The target is a phosphoribosyltransferase domain-containing protein from the Microgenomates group.

Target sequence: MVKYPMDTISFHKLSWQDVERDCIGLARTIPPDSIDTIVAISRGGLVFARILSDLLNKPISHITITSYDDLQKTKVPFIDETPSKMFRGESILIVDEICDTGKTFERAKSYFENFPLRKIFTATPYLKPHATFVPDFWVKKVEGWIVFPYELRETAEAIQKMTGDREKTVERLTAIGFEEWETEAVVK

Starting binder: MKTRYEYLREALREALEEGDNLRFAYLILENVDSDEDREEILDILRELAETVPDAAEFVEAAIEEME

The predicted pose of the binder on its target:
């Protein structure tokens, strides 16, 4: 059997229980008295930030940052929406689901450095080994493609754009660990 | 001035020539955003199957995945 190129990529499909367990691990690394408010990087950071908000008993806000490709195929973080409060005298914790290059964390941190804050902290459960920016708090380094339980459609769409074929897409998703009810929900 | 697809073709060739199969796979997955992208990449792969003969079997497997 000829090995297909997609077989070289390690996909790691996370359950909701995996997310909960790793978020508890992340919370244990964070001194609770060091943080006044959690700021989620929307959308990716919303789930982990919500769980941390409960575990640390801290209020939550968000900043929306999306990525656009420029002509050189360079990912550029862009701020679409900002919090309405000033966080005067507060220490904030910026949370995202993963730190790949670190550009998104750097953009968020740079935005808040102009505010009358006390301290800016950063946290993520998962860190890519080649990240040039390392958050203050993290749980584990990961290689490969993480499939978050709240991003099933996004993963299915990326694979389907490549294969151009529903049946090939379902076969690939099944090999990754998607169940039938999941593929029925997200494959076109 | 090189087009996006000309840069991609060179990157895919380099990955094949270096035996970097992981980079090759990521280049494809990250650069298909439309049916047009898929067809252009298929054309690139058909050329690479002929011009990088040591990798021809692997490149033809990629074509099979994408057709």

Every structure and binding outcome here comes from computation, and none has been measured.

## Trial 1: E30->K

Is the E30->K variant likely to gain or lose affinity for the target?

It is likely to lose affinity. E30, in the binder's second helix, has no consistent contact with the target, yet with lysine there the complex can no longer be modelled reliably. The mutation reverses a charge, but no lost contact explains the result. The starting design remains the parent, the best design so far and the basis for the next trial.

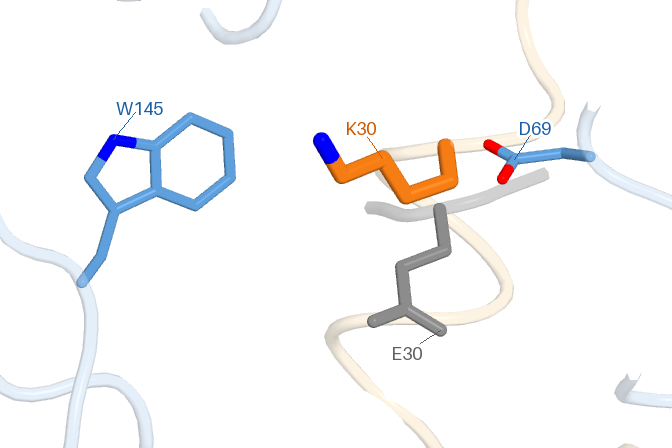
E30->K near target D69 and W145, with the old side chain in gray, the new one in orange and target residues in blue. Here and below, any dashes link polar atoms that lie close in one sampled model; the description keeps to bonds found in a majority of the models.

## Trial 2: F24->Y

Does the F24->Y variant bind better or worse than the parent?

Worse; predicted binding drops. F24, also in helix 2, rests against the target's P5, and the tyrosine variant finds no dependable placement on the target. The added hydroxyl may be poorly accommodated in nonpolar surroundings, though the models cannot show this. F24 stays.

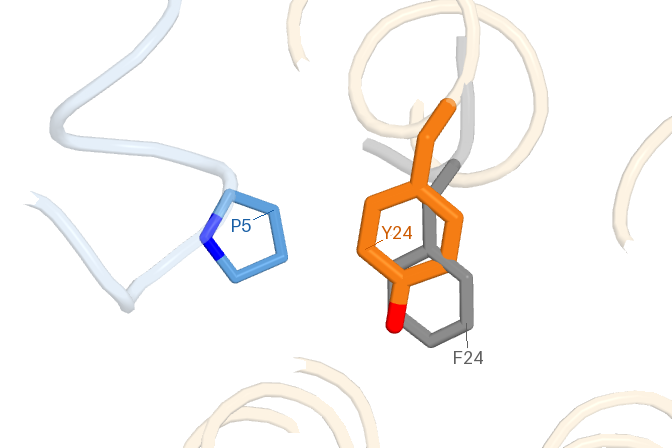
F24->Y beside target P5.

## Trial 3: A25->M

What should A25->M do to the strength of binding, if anything?

It is predicted to strengthen it. A25 in helix 2 touches the target's P5 and I9, and methionine keeps both while reaching target M162. Nearby, binder L29 trades target M6 for M162, binder A61 shifts from target Y4 to P5, and binder F24 leaves P5. The long, flexible, nonpolar side chain probably fills hydrophobic space that alanine leaves empty. This variant becomes the parent.

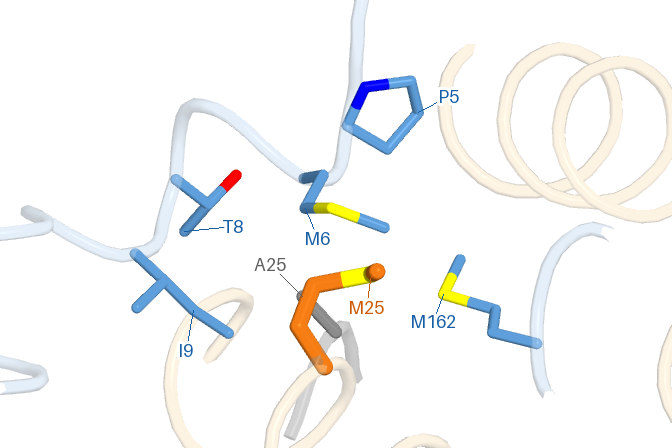
A25->M among target P5, M6, T8, I9 and M162.

## Trial 4: R4->K and A61->E

Is a variant with both R4->K and A61->E likely to gain or lose affinity?

It is likely to lose affinity. In helix 1, lysine lies against the target's K73 just as arginine does. In helix 4, A61 touches target V2 and P5, while glutamate keeps only P5. Binder L29 regains target M6. A charge beside nonpolar residues is a plausible cost, but the two mutations are not tested separately, and neither is kept.

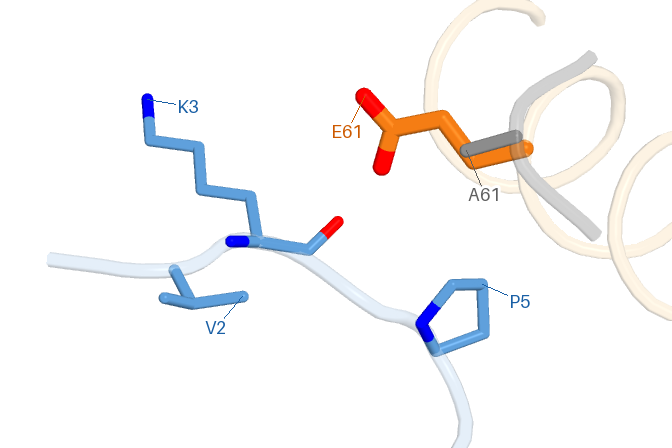
A61->E near target V2, K3 and P5.

## Trial 5: E65->W

Would E65->W bind better or worse than the parent?

Much worse, according to the prediction. E65 in helix 4 forms a salt bridge with the target's R172, hydrogen bonds to the backbone of target M6, and lies against M6, M162 and R172. With tryptophan, no trustworthy binding arrangement emerges. A bulky, neutral ring can neither pair with arginine's charge nor accept hydrogen bonds as a carboxylate does, which probably accounts for the loss. The parent keeps E65.

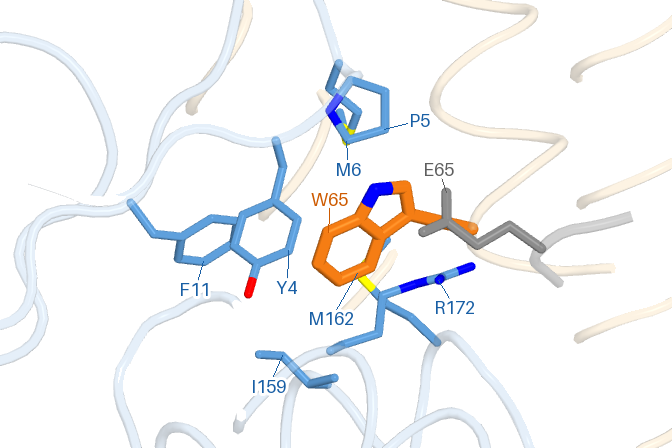
E65->W with target residues including M6, M162 and R172.

## Trial 6: Y7->R

What would you expect Y7->R to do to binding?

Probably nothing. Y7 in helix 1 has no persistent target contact in this parent. Arginine reaches the target's K73, but two positive side chains have little to offer each other, and the new contact brings no predicted benefit. The parent is unchanged.

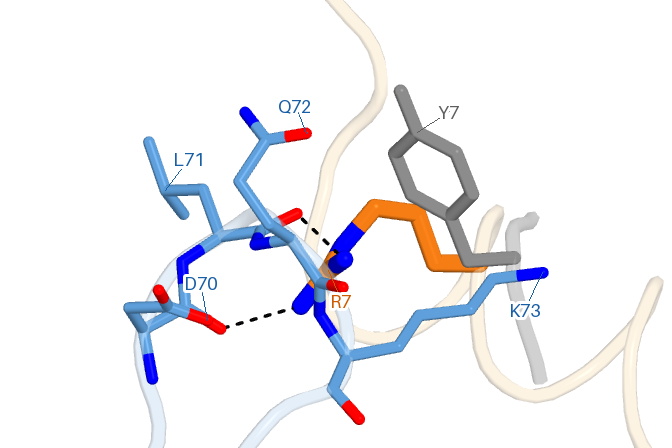
Y7->R near target D70, L71, Q72 and K73.

## Trial 7: L22->E

Is the L22->E variant likely to gain or lose affinity?

It is likely to gain affinity. L22 in helix 2 sits against the target's T8 and I9. Glutamate preserves those contacts and adds a hydrogen bond to the backbone of target S10. Binder N21 now touches target T8 and makes a backbone hydrogen bond with it, and binder M25 reaches target M6, although binder Y26 loses a hydrogen bond to the backbone of target G144.

This partly polar stretch seems to suit a side chain with a carbon stem and a hydrogen-bonding tip. E22 joins M25 in the new parent.

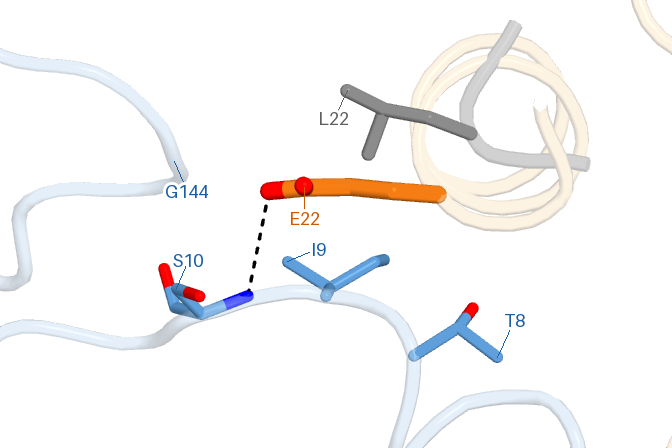
L22->E beside target T8, I9 and S10.

## Trial 8: E65->L

Does the E65->L variant bind the target better or worse than the parent?

Far worse; predicted binding falls sharply. Leucine still touches the target's M162 and R172 and picks up I9, but the binder sits differently on the target. Gone are the salt bridge to R172, the hydrogen bond to the M6 backbone and a backbone hydrogen bond with target K168. Leucine is close to glutamate in size, so the missing carboxylate is a likelier cause than crowding. E65 is retained.

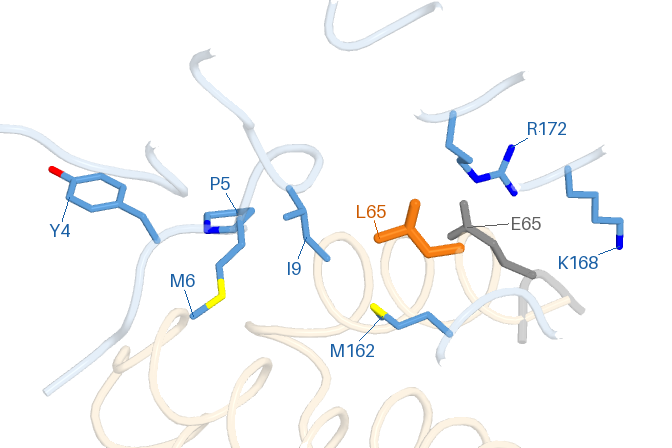
E65->L with target residues including M6, I9, M162, K168 and R172.

## Trial 9: E65->W

What should E65->W do to binding now that the parent carries E22?

It is predicted to weaken it greatly, as before. This time the complex can be modelled: tryptophan lies against the target's P5, M6, M162 and T163 and keeps the backbone hydrogen bond with K168. It loses the R172 salt bridge and the bond to the M6 backbone.

Other contacts rearrange, including a new salt bridge from binder D33 to target K75 and a like-charge approach of binder R4 to that same lysine. Nonpolar contact apparently cannot replace glutamate's polar interactions, and the parent stands.

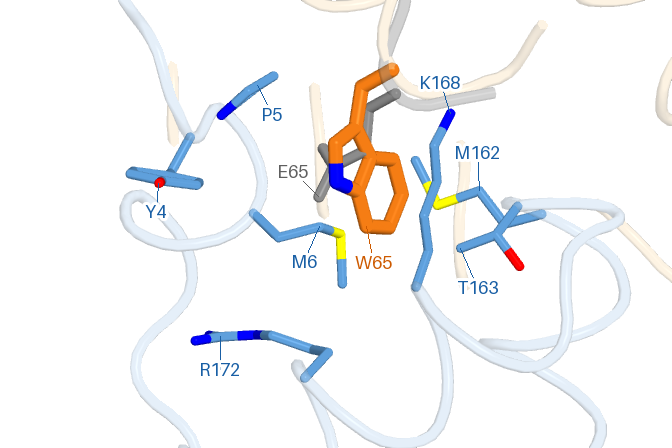
E65->W among target P5, M6, M162, T163, K168 and R172.

## Trial 10: K2->L

Is the K2->L variant likely to gain or lose affinity?

Likely neither; affinity probably holds. K2, on the binder's N-terminal loop, only grazes the target's L71 and K73, and leucine is just as tenuously in touch with target Q72. Binder L29 loses target I9 at no evident cost. Position 2 seems too peripheral for this swap to matter, and it is not carried forward.

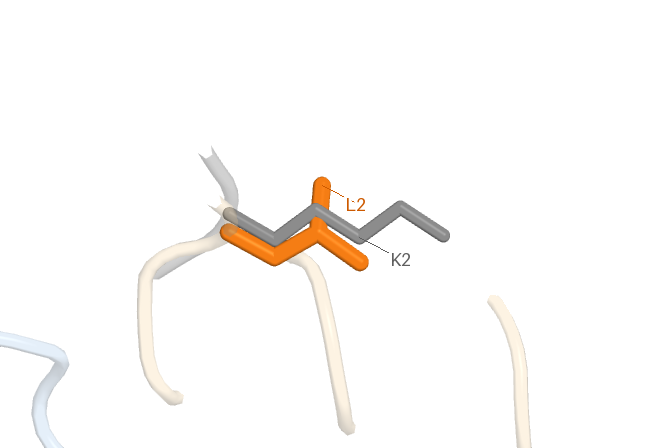
K2->L, with no target residue close enough to be drawn.

## Trial 11: D33->N

Would D33->N bind better or worse than the parent?

Neither; the prediction is about the same. D33, in the loop after helix 2, makes a backbone hydrogen bond with the target's K161, and asparagine makes it too. The bond evidently does not need a negative side chain. The parent keeps D33.

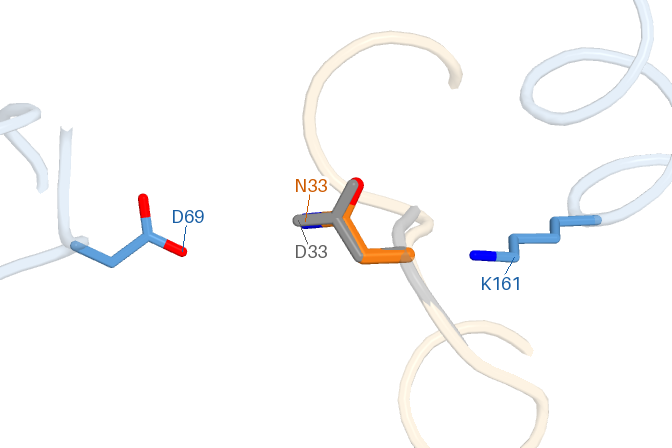
D33->N near target D69 and K161.

## Trial 12: Y7->A

What effect would you expect from Y7->A?

Probably none on binding strength. In the current parent, Y7 leans on the target's Q72, while alanine touches target K73 instead. Removing the whole ring has no clear predicted cost, which suggests that its contact contributes little. The mutation is not kept.

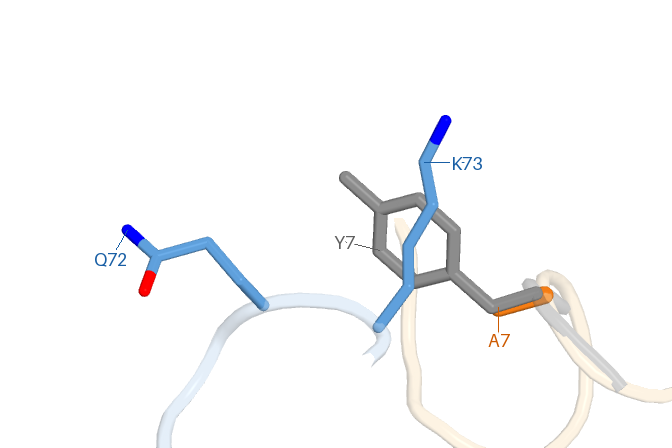
Y7->A beside target Q72 and K73.

## Trial 13: Y7->V

Is the Y7->V variant likely to gain or lose affinity?

Affinity is likely to stay about level. Valine gives up the contact with the target's Q72 and finds no lasting replacement, while binder R4 comes near the like charge of target K75. With arginine, alanine and valine all tolerated, position 7 appears to have little influence. Tyrosine stays.

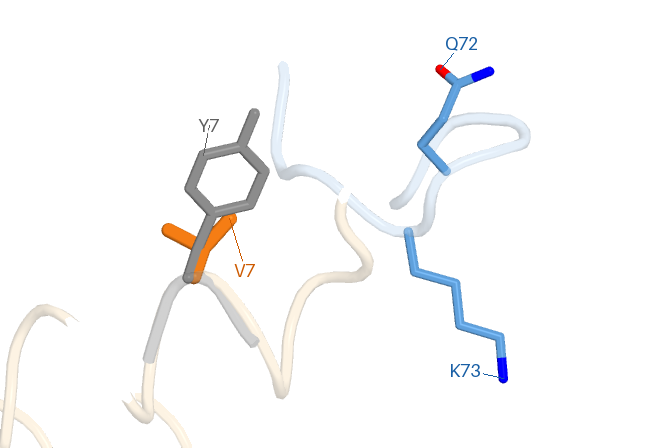
Y7->V near target Q72 and K73.

## Trial 14: R38->K and F58->I

Does a variant carrying both R38->K and F58->I bind better or worse than the parent?

Neither; predicted binding is much the same. R38 in helix 3 lies against the target's M162 and G164, whereas lysine hydrogen bonds to the M162 backbone. F58 in helix 4 covers target P5 and T8, whereas isoleucine covers V2 and P5.

Binder E22 gains a hydrogen bond to target S10, and binder A62 leaves P5. Binder E65 touches target T163 but loses its bond to the M6 backbone, so that bond alone seems dispensable. Both mutations preserve the side chain's general character, which may explain the tolerance. Neither is adopted.

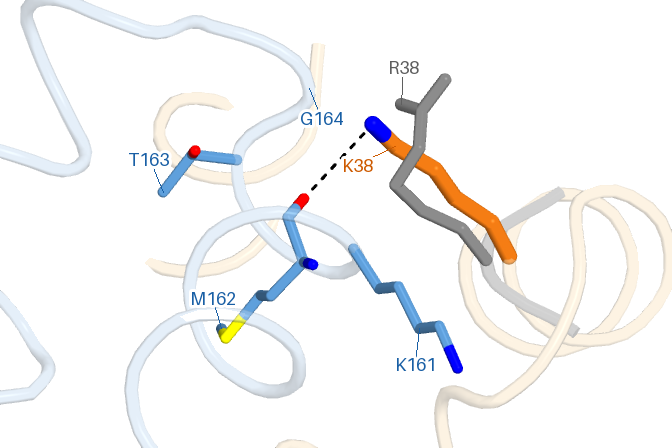
R38->K beside target K161, M162, T163 and G164.

## Trial 15: K2->E and R4->I

What should K2->E and R4->I together do to the strength of binding?

They probably weaken it. Glutamate at position 2 loses lysine's faint contact with the target. R4 forms a salt bridge with the target's D69 in this parent, and isoleucine trades that for contact with target K75. Binder N31 gains a hydrogen bond to K75, but farther away binder R38, E64 and E65 lose contacts with target G164, K168 and M162, respectively.

The missing salt bridge or this wider shift could be responsible, and the effects of the two mutations cannot be separated. The parent is unchanged.

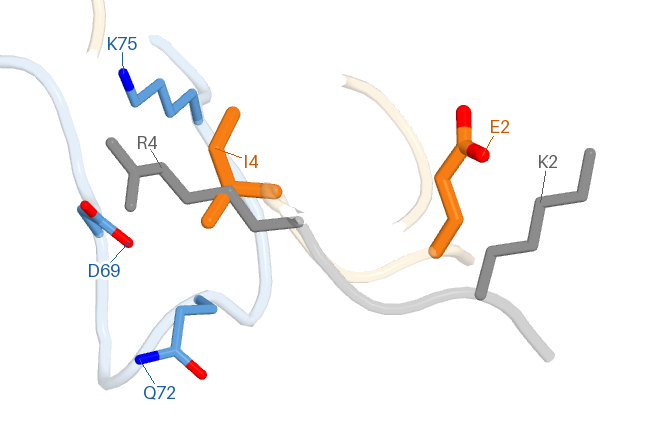
R4->I and K2->E near target D69, Q72 and K75.

## Trial 16: Y26->F and E30->K

Is a variant with Y26->F and E30->K likely to gain or lose affinity?

It is likely to gain affinity. Phenylalanine at position 26 in helix 2 keeps tyrosine's contacts with the target's I9, G144 and W145, giving up a hydrogen bond to target K128. E30 sits near the like charge of target D100 in this parent, and lysine removes that pairing and lies against W145. Binder Y7 gains target L71, while binder L29 loses target F11 and A158.

Relief of repulsion and extra contact with W145 may both help. However, E30->K alone is predicted to harm the starting design in trial 1, and Y26->F is never tried alone, so the credit belongs to the pair in this background. Both are carried forward.

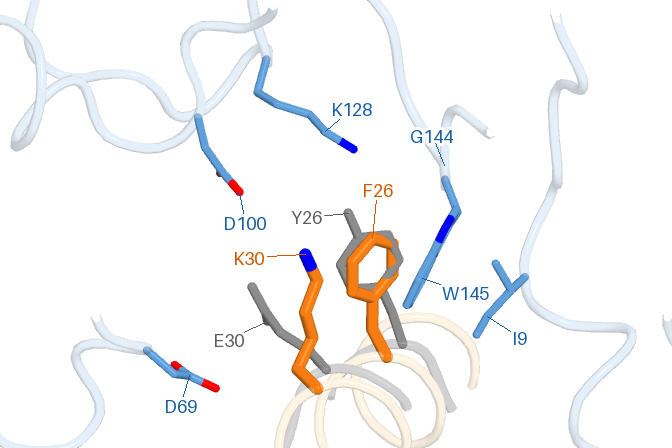
Y26->F and E30->K with target residues including I9, D100, K128, G144 and W145.

## Trial 17: E22->A and E67->R

Does the variant with E22->A and E67->R bind better or worse than the parent?

Far worse; predicted binding drops steeply. E22 touches the target's T8 and I9, and alanine reaches only T8. At the binder's C-terminus, arginine keeps the backbone hydrogen bond that E67 makes with target K168, but binder E65 loses its own. Binder R38 switches from lying against target M162 to hydrogen bonding with its backbone.

Reduced coverage of I9 and a positive charge beside K168 are both plausible costs, though neither is isolated. The parent keeps both glutamates.

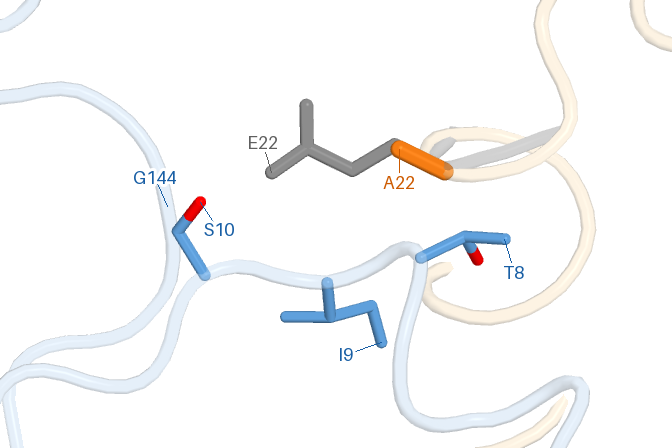
E22->A beside target T8, I9 and S10.

## What the target favors

The best design comes from trial 16 and carries L22->E, A25->M, Y26->F and E30->K. It is predicted to bind far better than the starting design, with a confidently modelled interface.

Final sequence: MKTRYEYLREALREALEEGDNERFMFLILKNVDSDEDREEILDILRELAETVPDAAEFVEAAIEEME

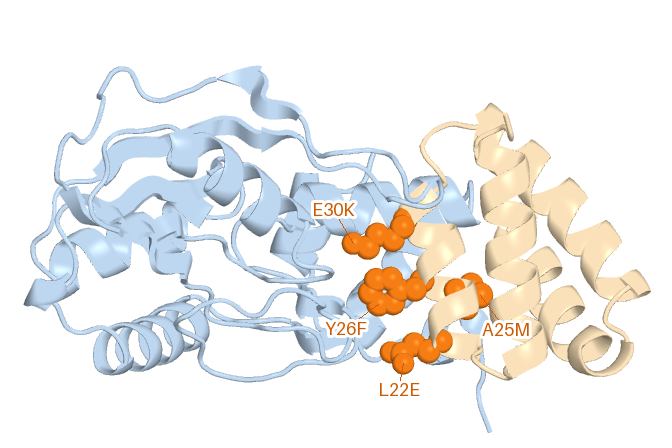
The whole final complex, with the target in pale blue, the binder in pale orange and the side chains that differ from the start as orange spheres.

The predictions favor nonpolar coverage of the target's P5, M6, I9, W145 and M162. Binder helix 2 supplies much of it through a long, flexible methionine at 25, an aromatic ring at 26 and leucine at 29, while F58, A61, A62 and M66 contribute from helix 4. Lysine at 30 is favored only as tested, alongside F26 in a design that already has E22 and M25.

They also favor two well-placed glutamates. Binder E65 pairs with target R172, and replacing it with leucine or tryptophan brings a large predicted loss. Binder E22 does better than leucine beside target T8 and I9, although its hydrogen bond to S10 does not persist in the final model. Binder positions 2, 7 and 33 tolerate the single mutations tried, with no predicted gain.

Beyond hydrophobic replacements at 65, the predictions argue against tyrosine at 24 and against the pairs R4->K with A61->E, K2->E with R4->I, and E22->A with E67->R. Overall, they favor filling the target's nonpolar surface while preserving the acidic side chains that meet its polar groups.